Nanobody substitutions against the Spo0A C-terminal domain-containing protein

The target was the sporulation initiation factor Spo0A C-terminal domain-containing protein from Eubacteriales.

Target sequence: MDAEKYIVTKAMLQLGFTPGYNGFFFLRDAVLTTLRDPETLTLITKLIYAPLAKAYGTTAENIEKSIRKAASAVWNRNGGSEKTIAVLNSEYKYSDARPENRELISLICRFVEQAGETFDTDIRSRV

Starting nanobody, numbered sequentially rather than by an antibody scheme: DVQLQASGGGSVQAGGSLRLSCVASQNISDIVSIGWYRQVPGSQRERVALIQFDVILIAGSVEGRFTISRDNAKNSIYLQMNNLKPEDSAVYYCRAFKDRVYWGQGTQVTVSS

Computed backbone of the complex, before any changes:
Amino acid sequence: MDAEKYIVTKAMLQLGFTPGYNGFFFLRDAVLTTLRDPETLTLITKLIYAPLAKAYGTTAENIEKSIRKAASAVWNRNGGSEKTIAVLNSEYKYSDARPENRELISLICRFVEQAGETFDTDIRSRV
Amino acid sequence: DVQLQASGGGSVQAGGSLRLSCVASQNISDIVSIGWYRQVPGSQRERVALIQFDVILIAGSVEGRFTISRDNAKNSIYLQMNNLKPEDSAVYYCRAFKDRVYWGQGTQVTVSS
């Protein structure tokens, strides 16, 4: 597993997502795509869901639905909680409505970026 | 809140070595990232070396000369700085990210020709 995929996986685990949902891996790959090229998120169905659907042998609708289901599991588990998704200069609490997929992908991207520099940084090894 | 205490700065001749230390007030296994930034007067802080989860990120300008490490039992990270150059002179800051960014006090590194 390359270092970028590993970083996003660890970030998602920290935020409460679990790999028991197919949507976990779709979301991870959506976040990776967006970190590498943020403009892809502006046309999420065409530039994210459709390519993932092709790669995974499924439909764009199933990609979208699976990500939504993975996110719903996190919010259902933590509903009413004042715990937050850690993003600089903002808070998003589990007591708030679950974000739509585009916003969720953006929040995870910001979490990864604020934890370290952008993906143009030299990655040498795991500790 | 995370409190960070940095130490180990000083003056050395070019080609010399220094070792910086940073002690965190909380268990560093709970910290998303922790590492070192540096700043010369009039410039923005720049990343030198960072541990993000289990991944080490090193600035290209110090690659092969600086090594970051951590000791979870001591809630500490270290920056071993070898073959120091005058352009490495800066105030070095420990930085951690958990729920937000936390900064330690700076420690001055001065490298003479």

All structures and binding outcomes here came from computation, and none were measured.

Variant 1. I56Q changed a CDR2 residue that formed backbone hydrogen bonds with target R124 and S125 and rested against V127. The substitution left an equally good predicted binder, so the starting design remained the incumbent. Q56 lost the bond to R124 but kept the S125 bond and the V127 contact. Pairing with this target strand used main-chain atoms, which probably made the side chain less important.

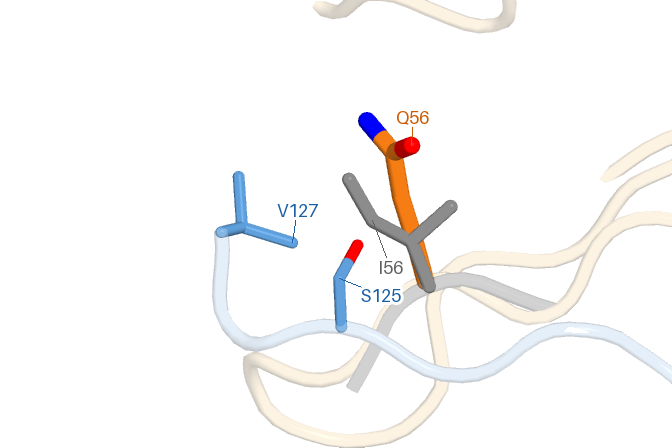
I56Q beside target S125 and V127, with the old side chain in gray, the new one in orange and target residues in blue. Only one of the repeated predictions is pictured each time, with dashes for its possible hydrogen bonds; some don't hold up in repeat predictions, and the text doesn't count them.

Variant 2. L57W replaced the next CDR2 residue, which lay against target I123. The model said it weakened the interface, and it was dropped. W57 contacted D122 instead. Binder Q52 traded its hydrogen bond to the V112 backbone for bonds to A115 and E117, and binder V32 lost touch with target F111. The bulky indole may have pushed the neighboring loops out of position.

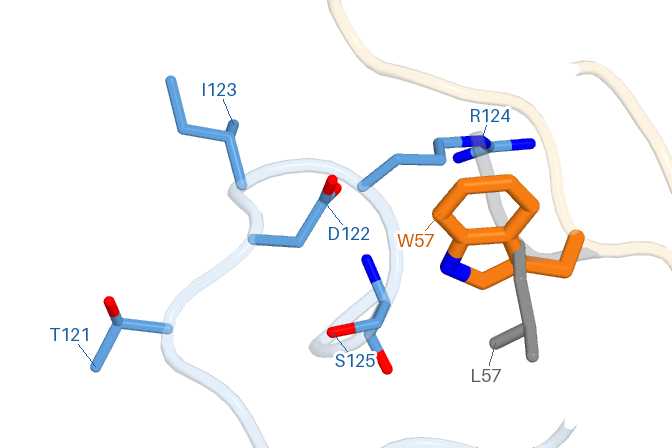
L57W with target residues T121 through S125.

Variant 3. I31L altered a CDR1 residue with no consistent target contact. Per the model, it probably boosted affinity, and this variant became the incumbent. L31 made no lasting contact either, so the contacts did not explain the gain. An indirect effect on the shape of CDR1 was one possibility.

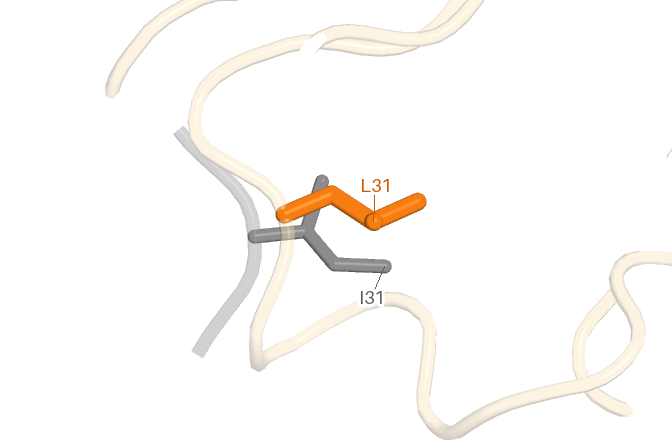
I31L, with no target residue near enough to be drawn.

Variant 4. R95H replaced a CDR3 arginine that hydrogen-bonded to the backbone of target Q114 and A115, at the end of a helix. The computed annotation was affinity-reducing, and R95 was retained. H95 only grazed those residues. The C-terminal end of a helix exposes carbonyl oxygens that suit a long, positively charged donor, and histidine was probably too short to reach them well.

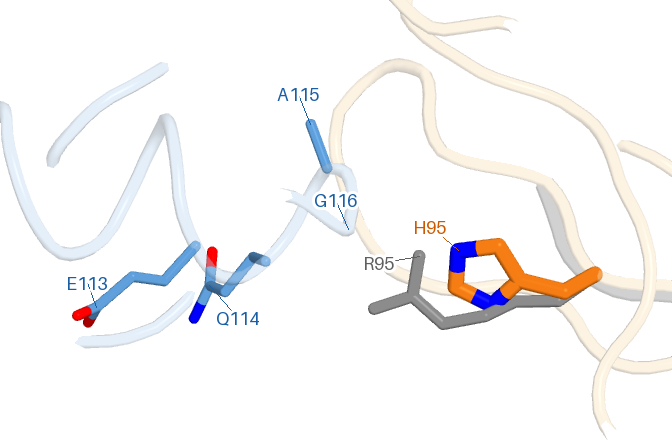
R95H with target E113, Q114, A115 and G116.

Variant 5. D99N changed a CDR3 residue whose backbone hydrogen-bonded to target S90. When it was introduced, the predicted complex was tighter, and the incumbent now carried I31L and D99N. N99 kept that bond and also settled against S90, while binder V55 gained contact with target A3. Since the two side chains are similar in size, removing the negative charge was a plausible cause.

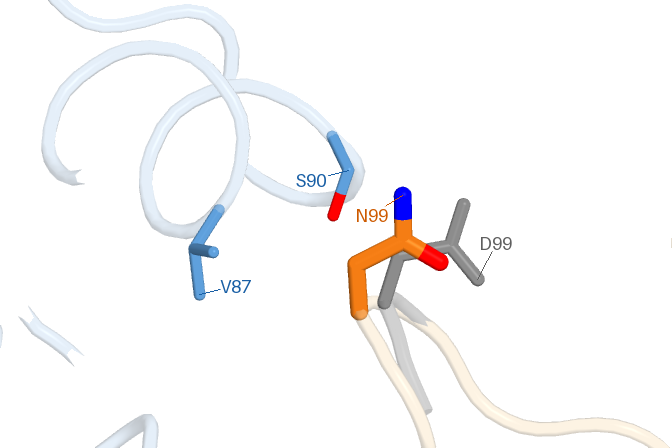
D99N with target V87 and S90.

Variant 6. S33V replaced a CDR1 serine that hydrogen-bonded to the backbone of target A115. It left a far weaker predicted binder and was discarded. The model could not place this variant on the target with confidence, so its contacts could not be read. Valine lacks the hydroxyl and adds branched bulk, and either could have disrupted a close approach to the helix end.

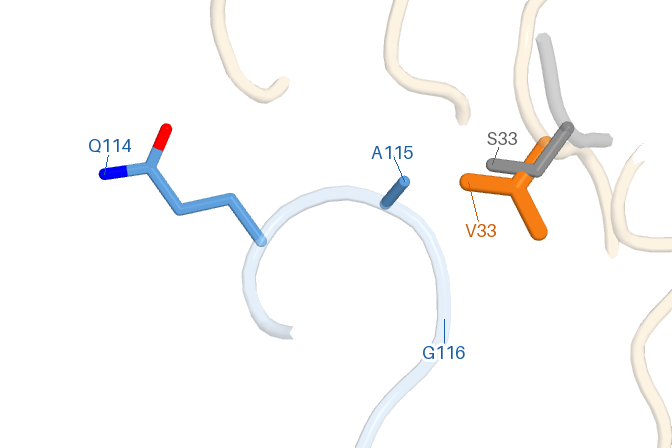
S33V with target Q114, A115 and G116.

Variant 7. V55N changed a CDR2 residue nestled against A3, Y6 and I7 on the target's N-terminal helix. The model said it greatly weakened the interface, so the incumbent stood. N55 touched only Y6, and binder Q52 lost its hydrogen bonds to the backbone of target V112 and E117. This nonpolar patch probably offered an amide nothing to make up for the water it had to shed.

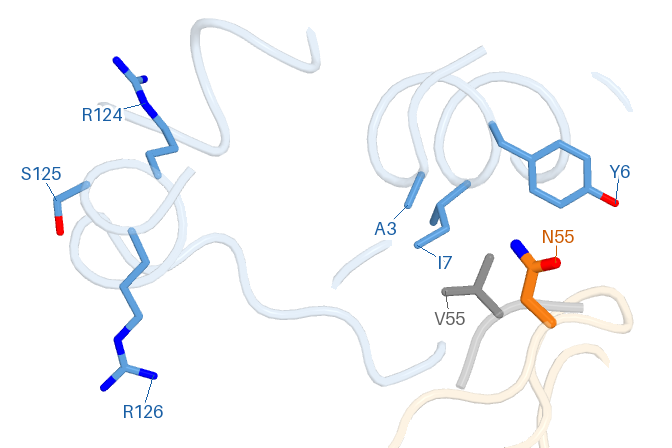
V55N with target A3, Y6, I7 and R124 through R126.

Variant 8. R95T returned to the CDR3 arginine, which in this incumbent hydrogen-bonded to the backbone of target Q114. Per the model, it probably lowered affinity sharply, and it was not kept. T95 had no persistent target contact, although binder V32 gained one with A115. Threonine is shorter still than histidine, and its larger penalty supported the idea that this position needed reach.

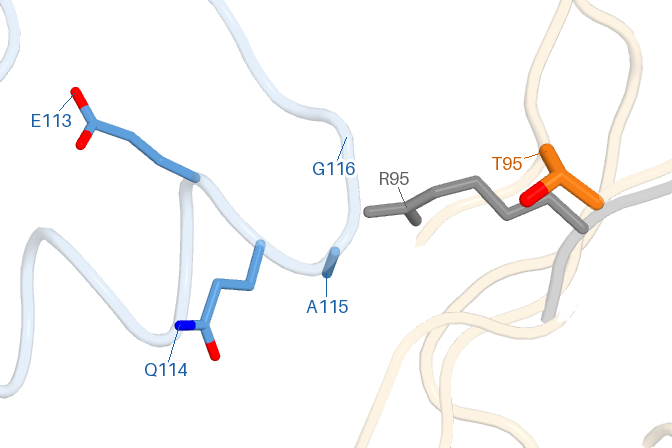
R95T with target residues E113 through G116.

Variant 9. L57D replaced the CDR2 leucine, which by now lay against target E117 and R124. The predicted annotation was strongly affinity-reducing, and L57 stayed. D57 formed a salt bridge with R124 but also sat near the like-charged D122. Binder Q52 lost its bonds to target V112 and E117, and binder V55 lost contact with A3. Charge repulsion and the loss of nonpolar packing probably outweighed the salt bridge. Together with L57W, this suggested a site suited to a medium-sized, uncharged side chain.

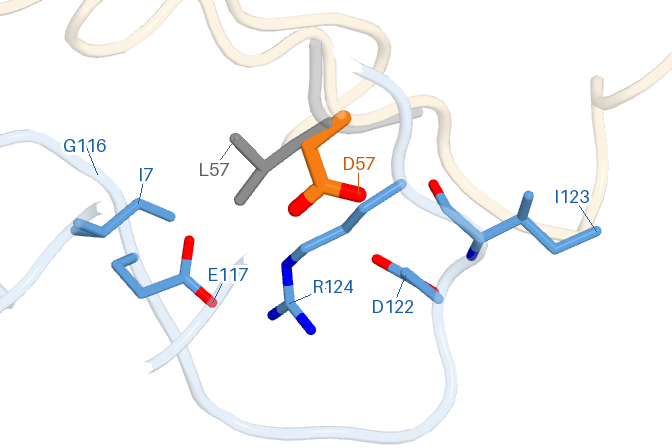
L57D with target I7, G116, E117 and D122 through R124.

Variant 10. Q52M changed a CDR2 glutamine that touched target I7, A115 and E117 and hydrogen-bonded to the backbone of V112 and E117. With it in place, the modelled complex was tighter, and it joined I31L and D99N in the incumbent. M52 gave up the hydrogen bonds but kept the packing and extended it to G116, while binder V55 lost its A3 contact. A flexible, nonpolar side chain apparently filled the space by I7 and A115 better than an amide did.

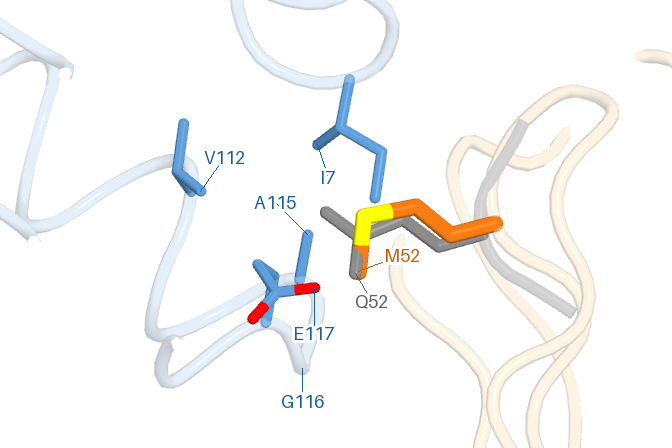
Q52M with target I7, V112, A115, G116 and E117.

Variant 11. F53V replaced a CDR2 phenylalanine that covered K10 and A11 on the target's N-terminal helix. It left a much weaker predicted binder and was set aside. V53 reached only K10. Binder R95 also lost its bond to the A115 backbone, and framework R47 no longer rested on target D122. Valine was probably too small to span the surface that the ring had covered.

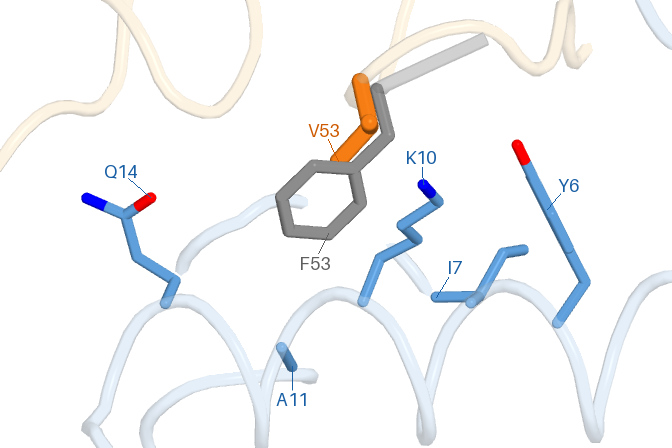
F53V with target Y6, I7, K10, A11 and Q14.

Variant 12. M52R changed the newly installed methionine, which fitted against target I7, A115, G116 and E117. The model said it severely weakened the interface, and M52 was kept. R52 retained only the I7 and A115 contacts and formed no salt bridge with E117. Binder D54 lost its hydrogen bond to target Y6, and binder R47 lost its packing against D122. A site that accepted glutamine and preferred methionine probably could not accommodate a larger, charged group.

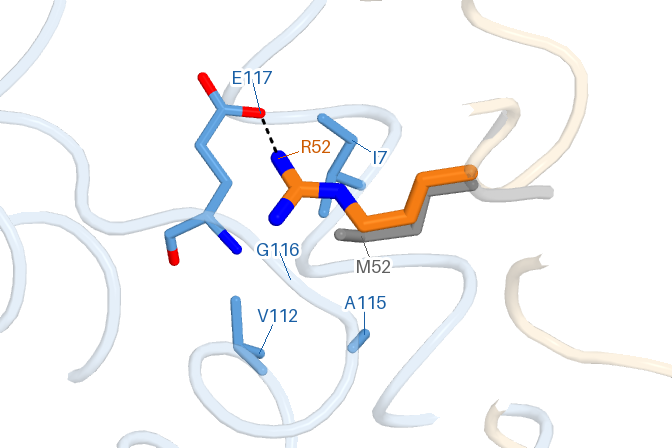
M52R with target I7, V112 and A115 through E117.

Variant 13. F97T replaced a CDR3 phenylalanine that lay across target F111, Q114 and A115. Per the model, it probably lowered affinity, so the incumbent was unchanged. T97 still touched Q114 and A115 but not F111. Binder S33 gained packing against A115, whereas V32 lost contact with target Q14 and R95 lost its bond to the A115 backbone. The missing contact between the two aromatic rings was a likely cause.

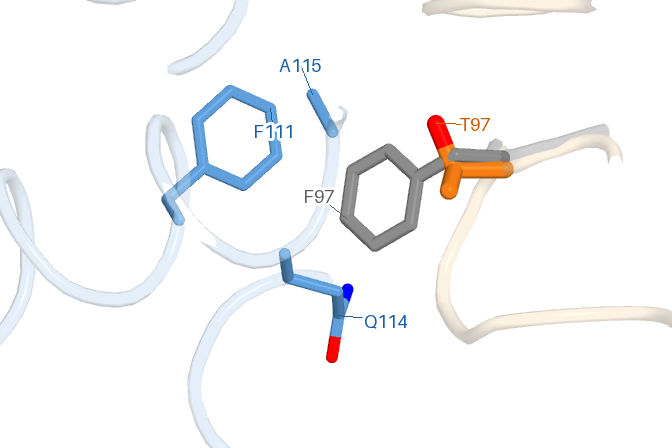
F97T with target F111, Q114 and A115.

Variant 14. I56L revisited the CDR2 residue that paired through its backbone with target S125 and leaned on V127. The computed annotation was affinity-neutral, and I56 was left in place. L56 preserved the S125 bond but lost the V127 contact. As with I56Q, the backbone pairing seemed to matter more than the side chain.

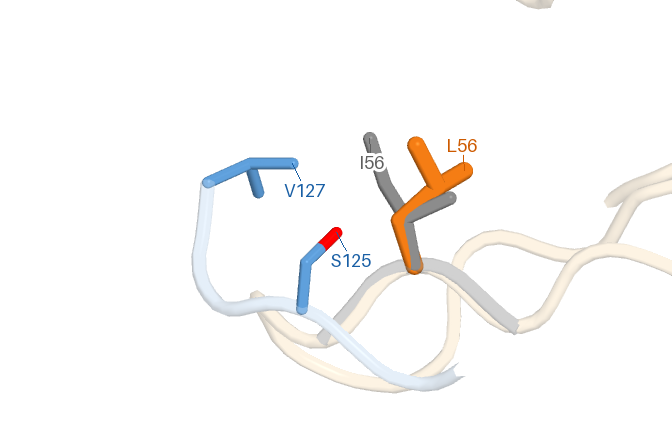
I56L with target S125 and V127.

Variant 15. N99T changed the CDR3 asparagine, which in this incumbent only brushed target S90. When it was introduced, the predicted complex was about as tight as before, and N99 was retained. T99 contacted target V87 instead. The similar showing of two neutral residues fitted the idea that D99N had helped by removing a charge rather than by adding a particular contact.

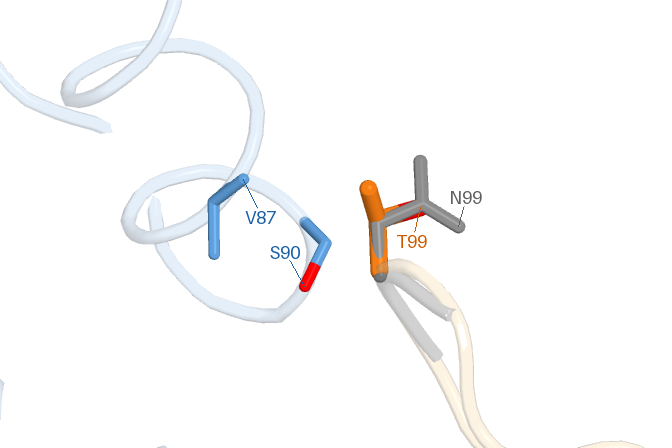
N99T with target V87 and S90.

Variant 16. F53M was another substitution of the CDR2 ring that covered target K10 and A11. It left a weaker predicted binder and was not adopted. M53 kept both contacts, and binder D54 gained a salt bridge with K10, but V32 lost target Q14 and R95 lost its bond to A115. The penalty was smaller than for valine, suggesting that length recovered part of the fit while a broad, rigid ring served best.

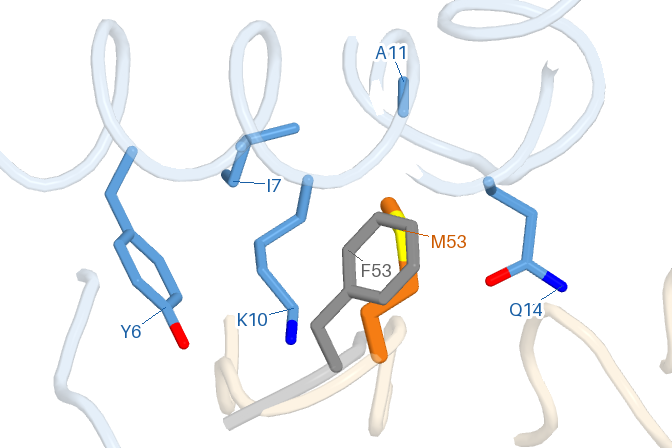
F53M with target Y6, I7, K10, A11 and Q14.

Variant 17. F97L replaced the CDR3 ring that rested on target F111, Q114 and A115. The model said it weakened the interface drastically, and F97 stayed. Like threonine, L97 touched Q114 and A115 but missed F111, and binder R95 again lost its bond to A115. A new salt bridge between binder R47 and target E117 did not compensate. Hydrophobicity alone was apparently insufficient here, though the contacts did not explain why leucine fared worse than threonine.

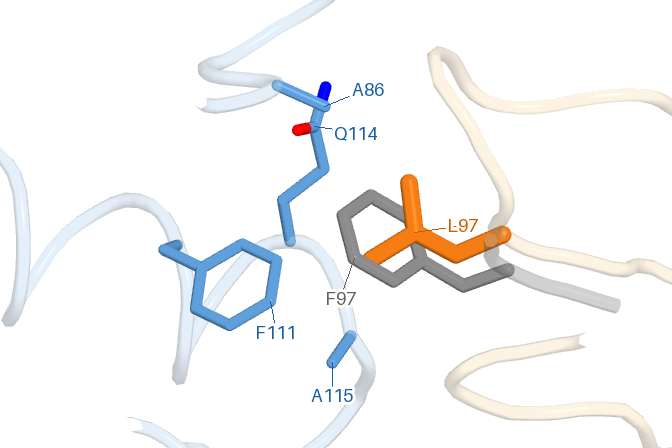
F97L with target A86, F111, Q114 and A115.

The best design was variant 10, which carried I31L, Q52M and D99N. It was predicted to bind far better than the starting nanobody, with a confidently modelled interface.

Final sequence: DVQLQASGGGSVQAGGSLRLSCVASQNISDLVSIGWYRQVPGSQRERVALIMFDVILIAGSVEGRFTISRDNAKNSIYLQMNNLKPEDSAVYYCRAFKNRVYWGQGTQVTVSS

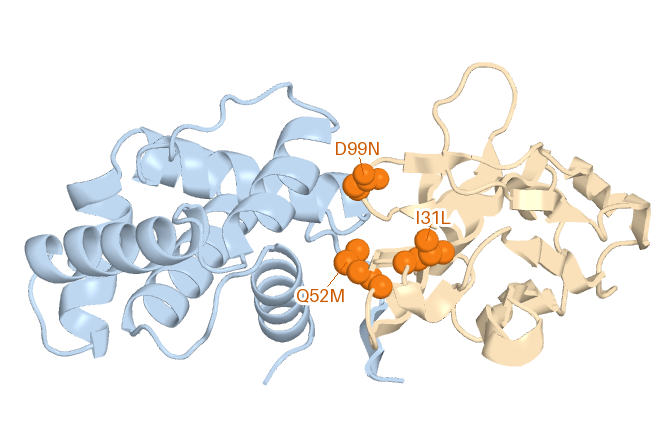
The final complex, with the target in pale blue, the binder in pale orange and the side chains that differ from the start as orange spheres.

Against this target, the predictions favored nonpolar coverage of two helices. On the N-terminal helix, binder V55 lay against Y6 and I7, and the ring of F53 covered K10 and A11. On the other helix, the ring of binder F97 reached F111. Between the helices, position 52 did best with a flexible, uncharged methionine. Smaller or nonaromatic residues at 53 and 97, an amide at 55 and arginine at 52 all lowered predicted affinity.

The exposed backbone at target Q114 and A115 favored hydrogen-bond donors of the right length: a small serine at binder position 33 and a long arginine at 95. Along the target's C-terminal strand, the models kept backbone pairing through binder D54, I56 and I58. Position 56 tolerated both replacements tried, whereas 57 preferred leucine to a bulky ring or to an acid near target D122. At the edge of the interface, the predictions favored a neutral residue over aspartate at 99 and, for reasons the contacts did not show, leucine over isoleucine at 31.